How does a binder grip a site where acidic side chains, a serine-bearing loop and a partly nonpolar helix lie side by side? Polar groups give up water when they are covered and need well-placed partners in return, while nonpolar ones need a matching shape. A nanobody (VHH) faces this problem on its target here, a PAS domain-containing protein from Hyphomonadaceae.

Target sequence, possibly a single domain of the protein: MKSQADVVRLIDAQNEIVDYWLQIRGMQAAPTRSDIDPGALRAHLGSLSILELDSSGEQATFRLVGTQLRHLIGADMRGRNIDELPASLAALWRTGLDLGAQSTGPQKGIAELADSYHAWLRLPLRADPAESSPSLMLCHDIIRRKKPRASRPLFCLNPLTGRAAAA

Starting nanobody: DVQLVESGGGVVQPGGSLRLSCVASGYTLSSFNMGWYRQAPGKEREKVAHINFNGNTVYADSAKGRFTISRDESKNTVYLQMNSLRPEDTAAYYCRARPINTATSYWGQGTLVTVSS

Modelled complex:
């Protein structure tokens, strides 16, 4: 069972972040960005990002990008739209985003890619206490490479960077 | 396989109106975010209007107050009503469909709008 323990660890990470988000929002529909204590999420900071969405959800702009995600992207995307990324990277952030933008609660999942698992989490945030409809999204994204089994390609693309890697 | 066919473009005088239509086939509109884009000669393609799967709309500043995006799920069609047209609205207009939760986009072939006296 190559992936069961890995999947459990991905779900546990998601649940830890969701539990924190639920704690800090209290009775509100969503917390504000300023309610987030980075120290409380220290183990996850490198895989966190914040998107600002327009009312349709079509414009999604990075406002914060964790260090692991910056290394995977290979560029500083702060202030830039996710659609400026290579298509394979943009697809990662779009996973669950439209439904997350229309929800008052957590949206999460584990997506199976060709050579990786993608654990994604979308959590609404308010930009300030006066917002009734959240305009920000706290995102958590982990890519875990599948273990090779019978045969491997001569190379494979890293989904987050779009670069070829030796298999 | 999603296919989009635009129609309704043409030549109109400044101050006139046109209604563009985008008929989708292969899938229903309720699972898509839809938009209208335009490209004038020598310029980059730009968003004009967008309507998401829930019916929320957004307009470019140049379109606000003059253009209206809408959809009719029974006809699998998205519309762009363009009023008070100006010469700077002259462009090829394209319909875009993006399935929810994806980055994939489907584009129509475009319909030409010319605003001239």
């Amino acid at each position: 069972m190559k992936s069961q323990a890995d999947v459990v660890r991905l779900i546990d990470a998601q649940n830890e972040i969701v539990d924190y988000w639920l704690q800090i929002r209290g009775m509100q529909a969503a917390p504000t960005r300023s309610d987030i204590d980075p120290g409380a999420l220290r183990a996850h900071l490198g895989s966190l990002s914040i998107l600002e969405l327009d009312s349709s959800g079509e414009q999604a702009t990075f406002r914060l990008v964790g260090t692991q995600l910056r290394h995977l992207i290979g560029a500083d995307m702060r202030g830039r739209n996710i659609d400026e990324l290579p298509a394979s990277l943009a697809a990662l952030w779009r996973t669950g985003l439209d439904l997350g933008a229309q929800s008052t609660g957590p949206q999460k999942g584990i997506a199976e890619l060709a050579d990786s698992y993608h654990a994604w989490l979308r959590l609404p945030l308010r930009a300030d206490p006066a917002e009734s409809s959240p305009s920000l999204m706290l995102c958590h994204d982990i890519i875990r490479r599948k273990k090779p089994r019978a045969s491997r390609p001569l190379f494979c693309l890293n989904p987050l960077t779009g670069r070829a890697a030796a298999a | 396989d999603v296919q989009l066919v635009e129609s309704g473009g043409g030549v109109v005088q400044p101050g006139g109106s046109l209604r563009l239509s985008c008929v989708a086939s292969g899938y229903t509109l309720s699972s898509f975010n839809m938009g209208w884009y335009r490209q004038a000669p020598g310029k980059e393609r730009e968003k004009v209007a967008h309507i998401n799967f829930n019916g929320n709309t957004v307009y470019a500043d140049s379109a606000k107050g003059r253009f209206t995006i809408s959809r009719d799920e029974s006809k699998n069609t998205v519309y762009l009503q363009m009023n008070s047209l100006r010469p700077e609205d002259t462009a090829a207009y394209y319909c875009r469909a993006r399935p929810i939760n994806t980055a994939t986009s489907y584009w129509g072939q475009g319909t030409l709008v010319t605003v001239s006296s």

All structures and binding outcomes here are computer predictions, not measurements. Residues are numbered sequentially along each chain, without an antibody numbering scheme. Each design is built from and compared with the best design so far, and substitutions are carried forward only where stated.

## Design 1: N54E

What happens when N54E puts a negative charge in the binder's CDR2 loop?

Prediction: Predicted binding is greatly reduced. N54 lies against the target's Q102 and hydrogen-bonds to it, whereas the variant cannot be placed reliably on the target. Glutamate's extra length, or its charge near an acidic surface, may be responsible.

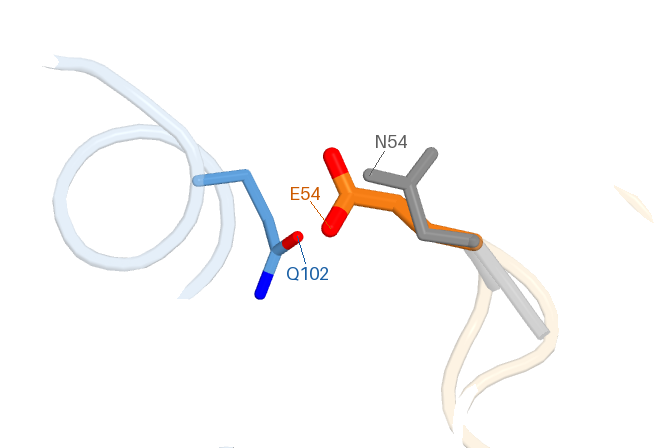
N54E overlaid on the earlier pose beside target Q102, with the old side chain gray, the new one orange and the target blue. Throughout, dashed lines are the polar contacts of just the one model drawn; the text goes by what most predictions agree on, which may be fewer bonds.

## Design 2: N33R

How does the acidic site respond to N33R in CDR1?

Prediction: This design is predicted to bind far more weakly. N33 hydrogen-bonds to the target's D98, and no dependable complex emerges with arginine. Although the charges are complementary, arginine is probably too long for the space.

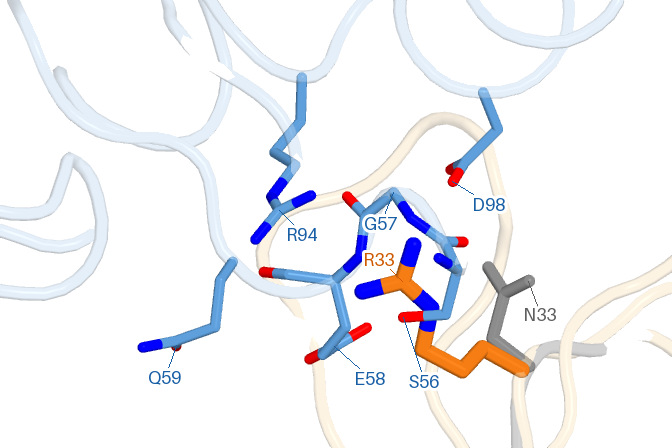
N33R on the earlier pose, with target S56, E58, R94 and D98.

## Design 3: N52R and F53M

What follows from pairing N52R with F53M in CDR2?

Prediction: The result is a much poorer predicted binder. N52 hydrogen-bonds to the backbone of target S56, while F53 rests on the target's helix at D98, L99 and Q102. Where the replacements sit is uncertain, and the loss cannot be assigned to either alone.

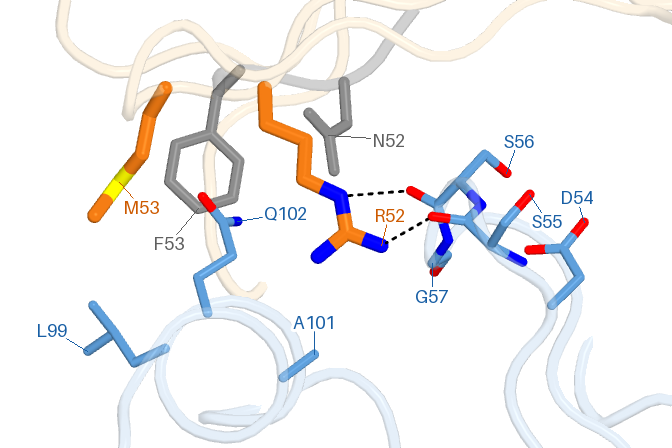
N52R and F53M, with target D54 to G57, L99, A101 and Q102.

## Design 4: T102S

Does removing a methyl group from CDR3 through T102S matter?

Prediction: Predicted binding is essentially unchanged. Threonine and serine both only graze the target's R94 and D98, so the methyl group seems to contribute little. Binder I100 loses its contact with target D98 at no evident cost. The starting nanobody remains the best design so far.

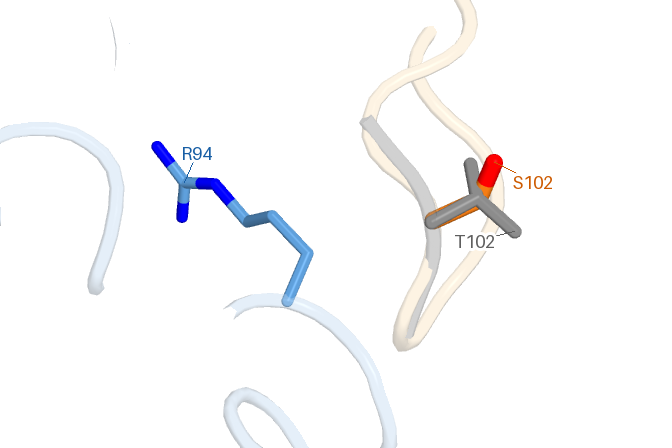
T102S beside target R94.

## Design 5: A103F

What does an aromatic ring do when A103F adds it to CDR3?

Prediction: Predicted binding falls sharply. The small A103 fits against the target's A90, A91 and R94, but the phenylalanine variant has no clear binding position. The ring may need more room than this surface allows.

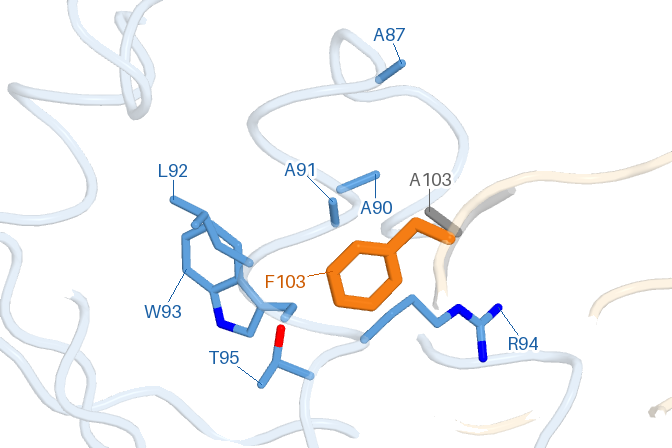
A103F on the earlier pose, with target A87 and A90 to T95.

## Design 6: V58Q

How does V58Q, a polar substitution in CDR2, fare?

Prediction: The design is predicted to bind more weakly. V58 sits against the target's loop at D54, S55 and S56, and glutamine's contacts cannot be established. A compact side chain may cover this polar loop better than a flexible amide that needs partners of its own.

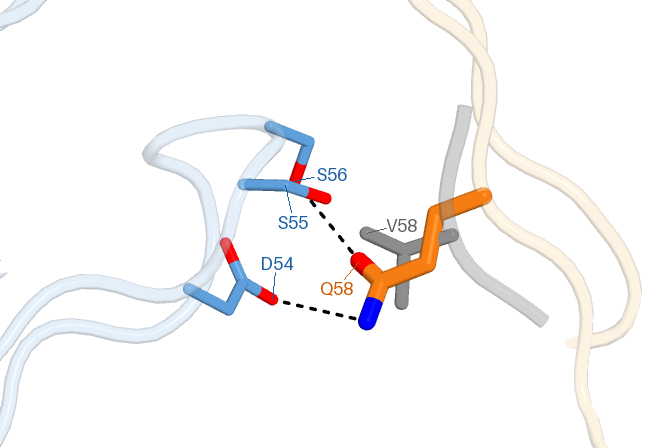
V58Q with target D54, S55 and S56.

## Design 7: N52D

What if N52D keeps the shape of this CDR2 residue but adds a charge?

Prediction: Predicted binding is much reduced. N52 touches target S56 and hydrogen-bonds to its backbone; the variant's placement is unresolved. Aspartate lacks the amide's hydrogen-bond donor and may also be repelled by the target's nearby D54 and E58.

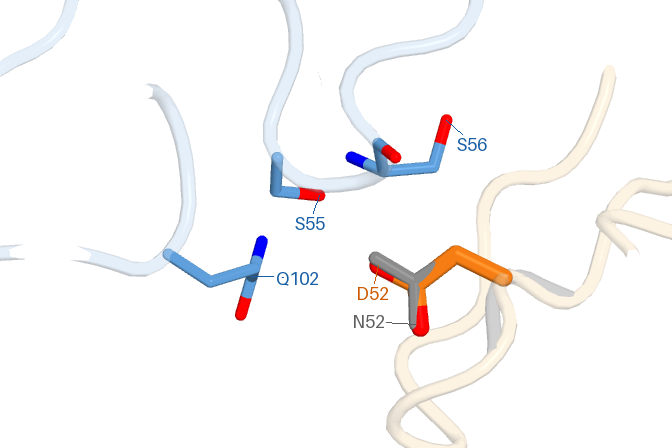
N52D on the earlier pose, with target S55, S56 and Q102.

## Design 8: R98I

What is the effect of R98I, which makes a charged CDR3 position nonpolar?

Prediction: This is a far poorer predicted binder. R98 forms salt bridges with the target's E58 and D98, despite lying against the target's positive R94. Isoleucine yields no trustworthy complex, suggesting that the bridges are worth more than any relief from repulsion.

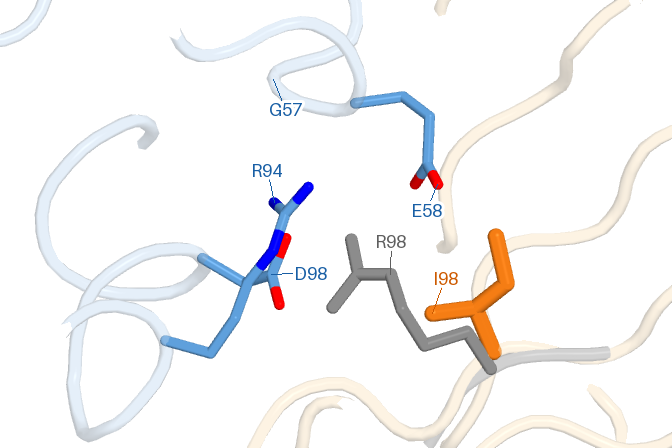
R98I on the earlier pose, with target G57, E58, R94 and D98.

## Design 9: N52L and N101F

How do the nonpolar substitutions N52L in CDR2 and N101F in CDR3 act together?

Prediction: Binding is predicted to be far weaker. N52 hydrogen-bonds to the target's backbone at S56, and N101 does so at L97, D98 and L99. Neither new side chain can make such bonds, a plausible cause, though their positions are unclear and their effects cannot be separated.

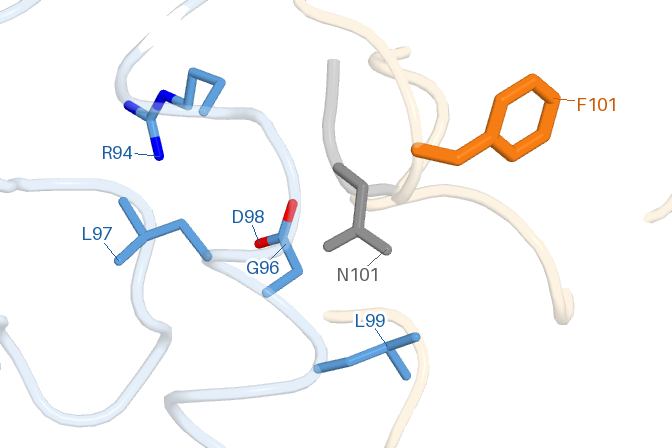
N101F on the earlier pose, with target R94 and G96 to L99.

## Design 10: R98F

What happens when R98F places a flat ring in CDR3?

Prediction: Predicted binding drops steeply. Phenylalanine cannot reproduce arginine's salt bridges to target E58 and D98, and the variant finds no settled position. Together with R98I, this points to a need for positive charge that nonpolar bulk does not meet.

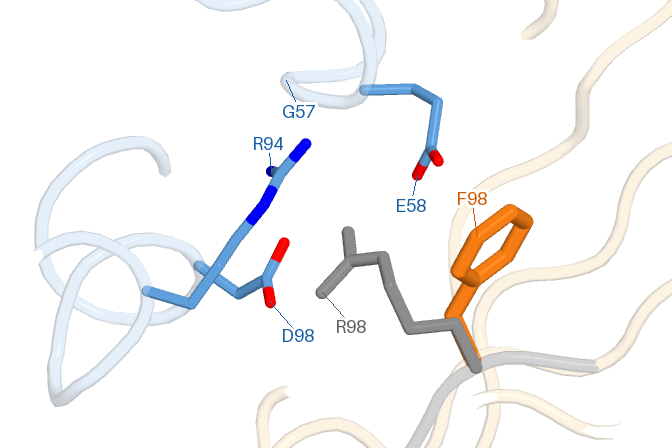
R98F on the earlier pose, with target G57, E58, R94 and D98.

## Design 11: N101S

How does a shorter polar residue perform in CDR3, as in N101S?

Prediction: It gives a much poorer predicted binder. N101 nestles against target G96 and L99 while bonding to the backbone from L97 to L99. Serine's contacts are undetermined, but its hydroxyl probably lacks the reach and bonding pattern of the amide.

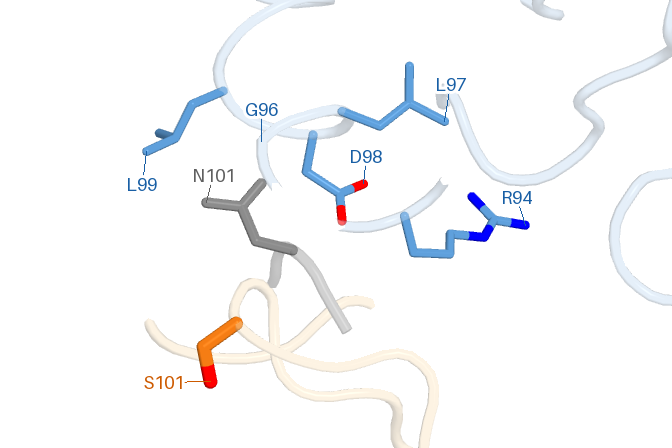
N101S on the earlier pose, with target R94 and G96 to L99.

## Design 12: T28S and N54T

What comes of combining T28S in CDR1 with N54T in CDR2?

Prediction: Predicted binding is improved, and both substitutions are carried forward. Binder position 28 has no lasting target contact before or after. T54, like the asparagine it replaces, touches and hydrogen-bonds to target Q102. These contacts do not explain the gain, and neither substitution can be credited alone.

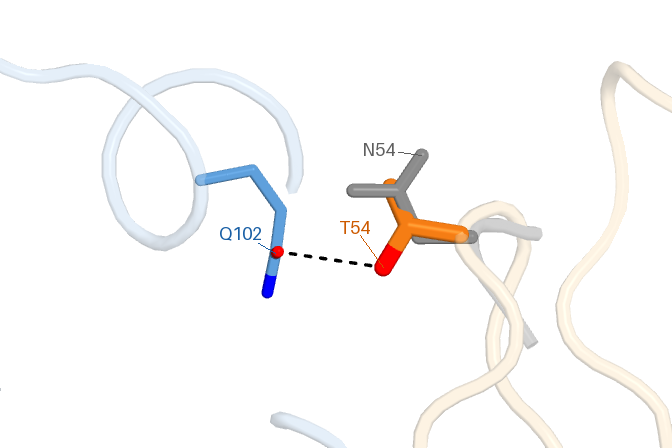
N54T beside target Q102.

## Design 13: N52W

What does N52W do by bringing the largest side chain into CDR2?

Prediction: The design is predicted to bind more tightly and becomes the best design so far. Where N52 touches target S56, W52 spreads across S55, S56 and G57 in the target's loop and D98, A101 and Q102 in its helix. The backbone hydrogen bond moves from S56 to S55. Tryptophan plausibly helps by combining a broad face with a hydrogen-bond donor.

Other contacts shift too. Binder Y37 gains a hydrogen bond to target E58, and binder K47 gains one to S56 plus a salt bridge to E58. Binder H50 loses contact with E58, and binder N56 and T57 lose their hydrogen bonds to target S55.

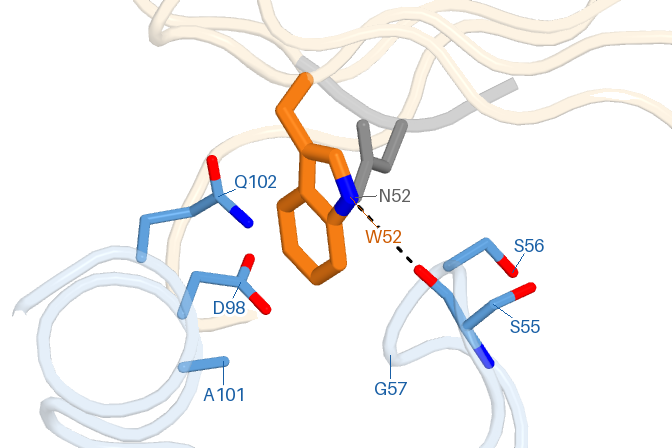
N52W with target S55, S56, G57, D98, A101 and Q102.

## Design 14: S105A

Does removing a CDR3 hydroxyl through S105A make a difference?

Prediction: Predicted binding is greatly reduced. S105 has no persistent contact with the target, and the variant cannot be positioned with confidence, so contacts offer no explanation. The hydroxyl might help hold CDR3 in shape.

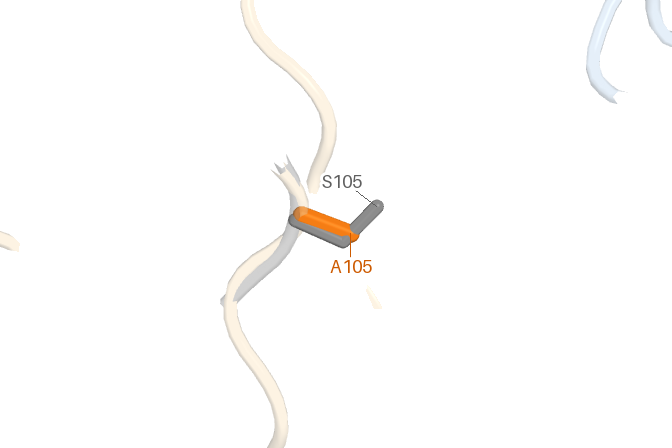
S105A on the earlier pose, with no target residue near enough to draw.

## Design 15: W52F and V58I

How do the conservative CDR2 substitutions W52F and V58I fare together?

Prediction: The pair is predicted to bind much more weakly. W52 spans the target's loop and helix and bonds to the backbone of S55, a residue that binder V58 also touches. The new arrangement is uncertain. Phenylalanine lacks tryptophan's ring NH and isoleucine adds bulk, so either or both could be responsible.

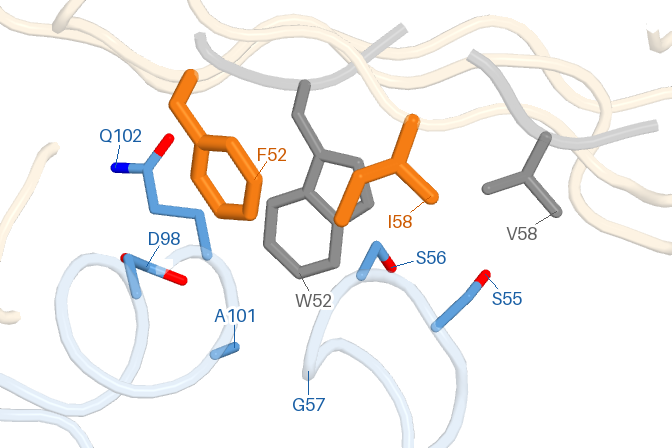
W52F and V58I, with target S55 to G57, D98, A101 and Q102.

## Design 16: W52N and N101W

What if W52N and N101W exchange tryptophan and asparagine between CDR2 and CDR3?

Prediction: The exchange makes a far poorer predicted binder. It removes both W52's broad cover of the target's loop and helix and the N101 amide facing the target's backbone at L97 to L99. No reliable complex results. Earlier single substitutions at these positions suggest that both changes contribute.

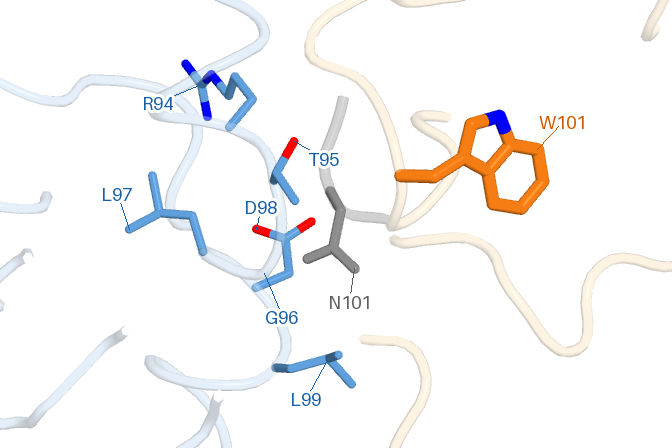
N101W on the earlier pose, with target R94 to L99.

## Design 17: P99I

What is the effect of replacing a CDR3 proline through P99I?

Prediction: Predicted binding is improved, and the substitution is kept. Both residues only brush target D98. Elsewhere, binder W52 no longer lies against target S55, nor binder R96 against target E58, though the hydrogen bond and salt bridge remain. The contacts leave the gain unexplained; removing proline's constraint may let CDR3 settle more favorably.

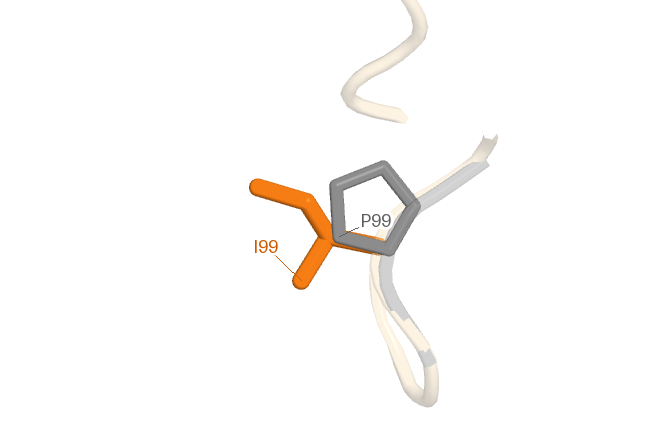
P99I, with no target residue near enough to draw.

## What this target asks of a binder

Design 17 is the best overall. It carries T28S, N52W, N54T and P99I, has a confidently modelled interface, and is predicted to bind far more tightly than the starting nanobody.

Final sequence: DVQLVESGGGVVQPGGSLRLSCVASGYSLSSFNMGWYRQAPGKEREKVAHIWFTGNTVYADSAKGRFTISRDESKNTVYLQMNSLRPEDTAAYYCRARIINTATSYWGQGTLVTVSS

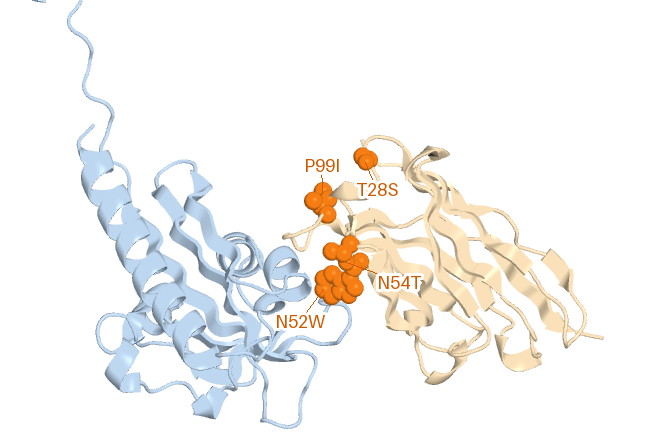
The final complex, with the target pale blue, the binder pale orange and the side chains that differ from the start as orange spheres.

The predictions favor positive charges placed to meet the target's acids: binder R98 pairs with E58 and D98, R96 with E58, and framework K47 with D54. They also favor short amides at binder positions 33 and 101, with N33 bonding to target D98 and N101 to the helix backbone from L97 to L99.

In CDR2, they favor tryptophan at 52 to span the target's loop and helix while bonding to the backbone. Beside it, the binder's aromatic F53 covers the helix, its small, neutral T54 and N56 hydrogen-bond to target Q102, and its compact V58 meets target S55. At positions with little or no target contact, isoleucine is preferred to proline at 99 and serine to alanine at 105.

The predictions argue against acids at binder positions 52 and 54, nonpolar replacements for R98, and giving up the amide at 101. They also disfavor the larger side chains tried at 33, 58 and 103, even where, as with N33R, the added charge appears to complement the target.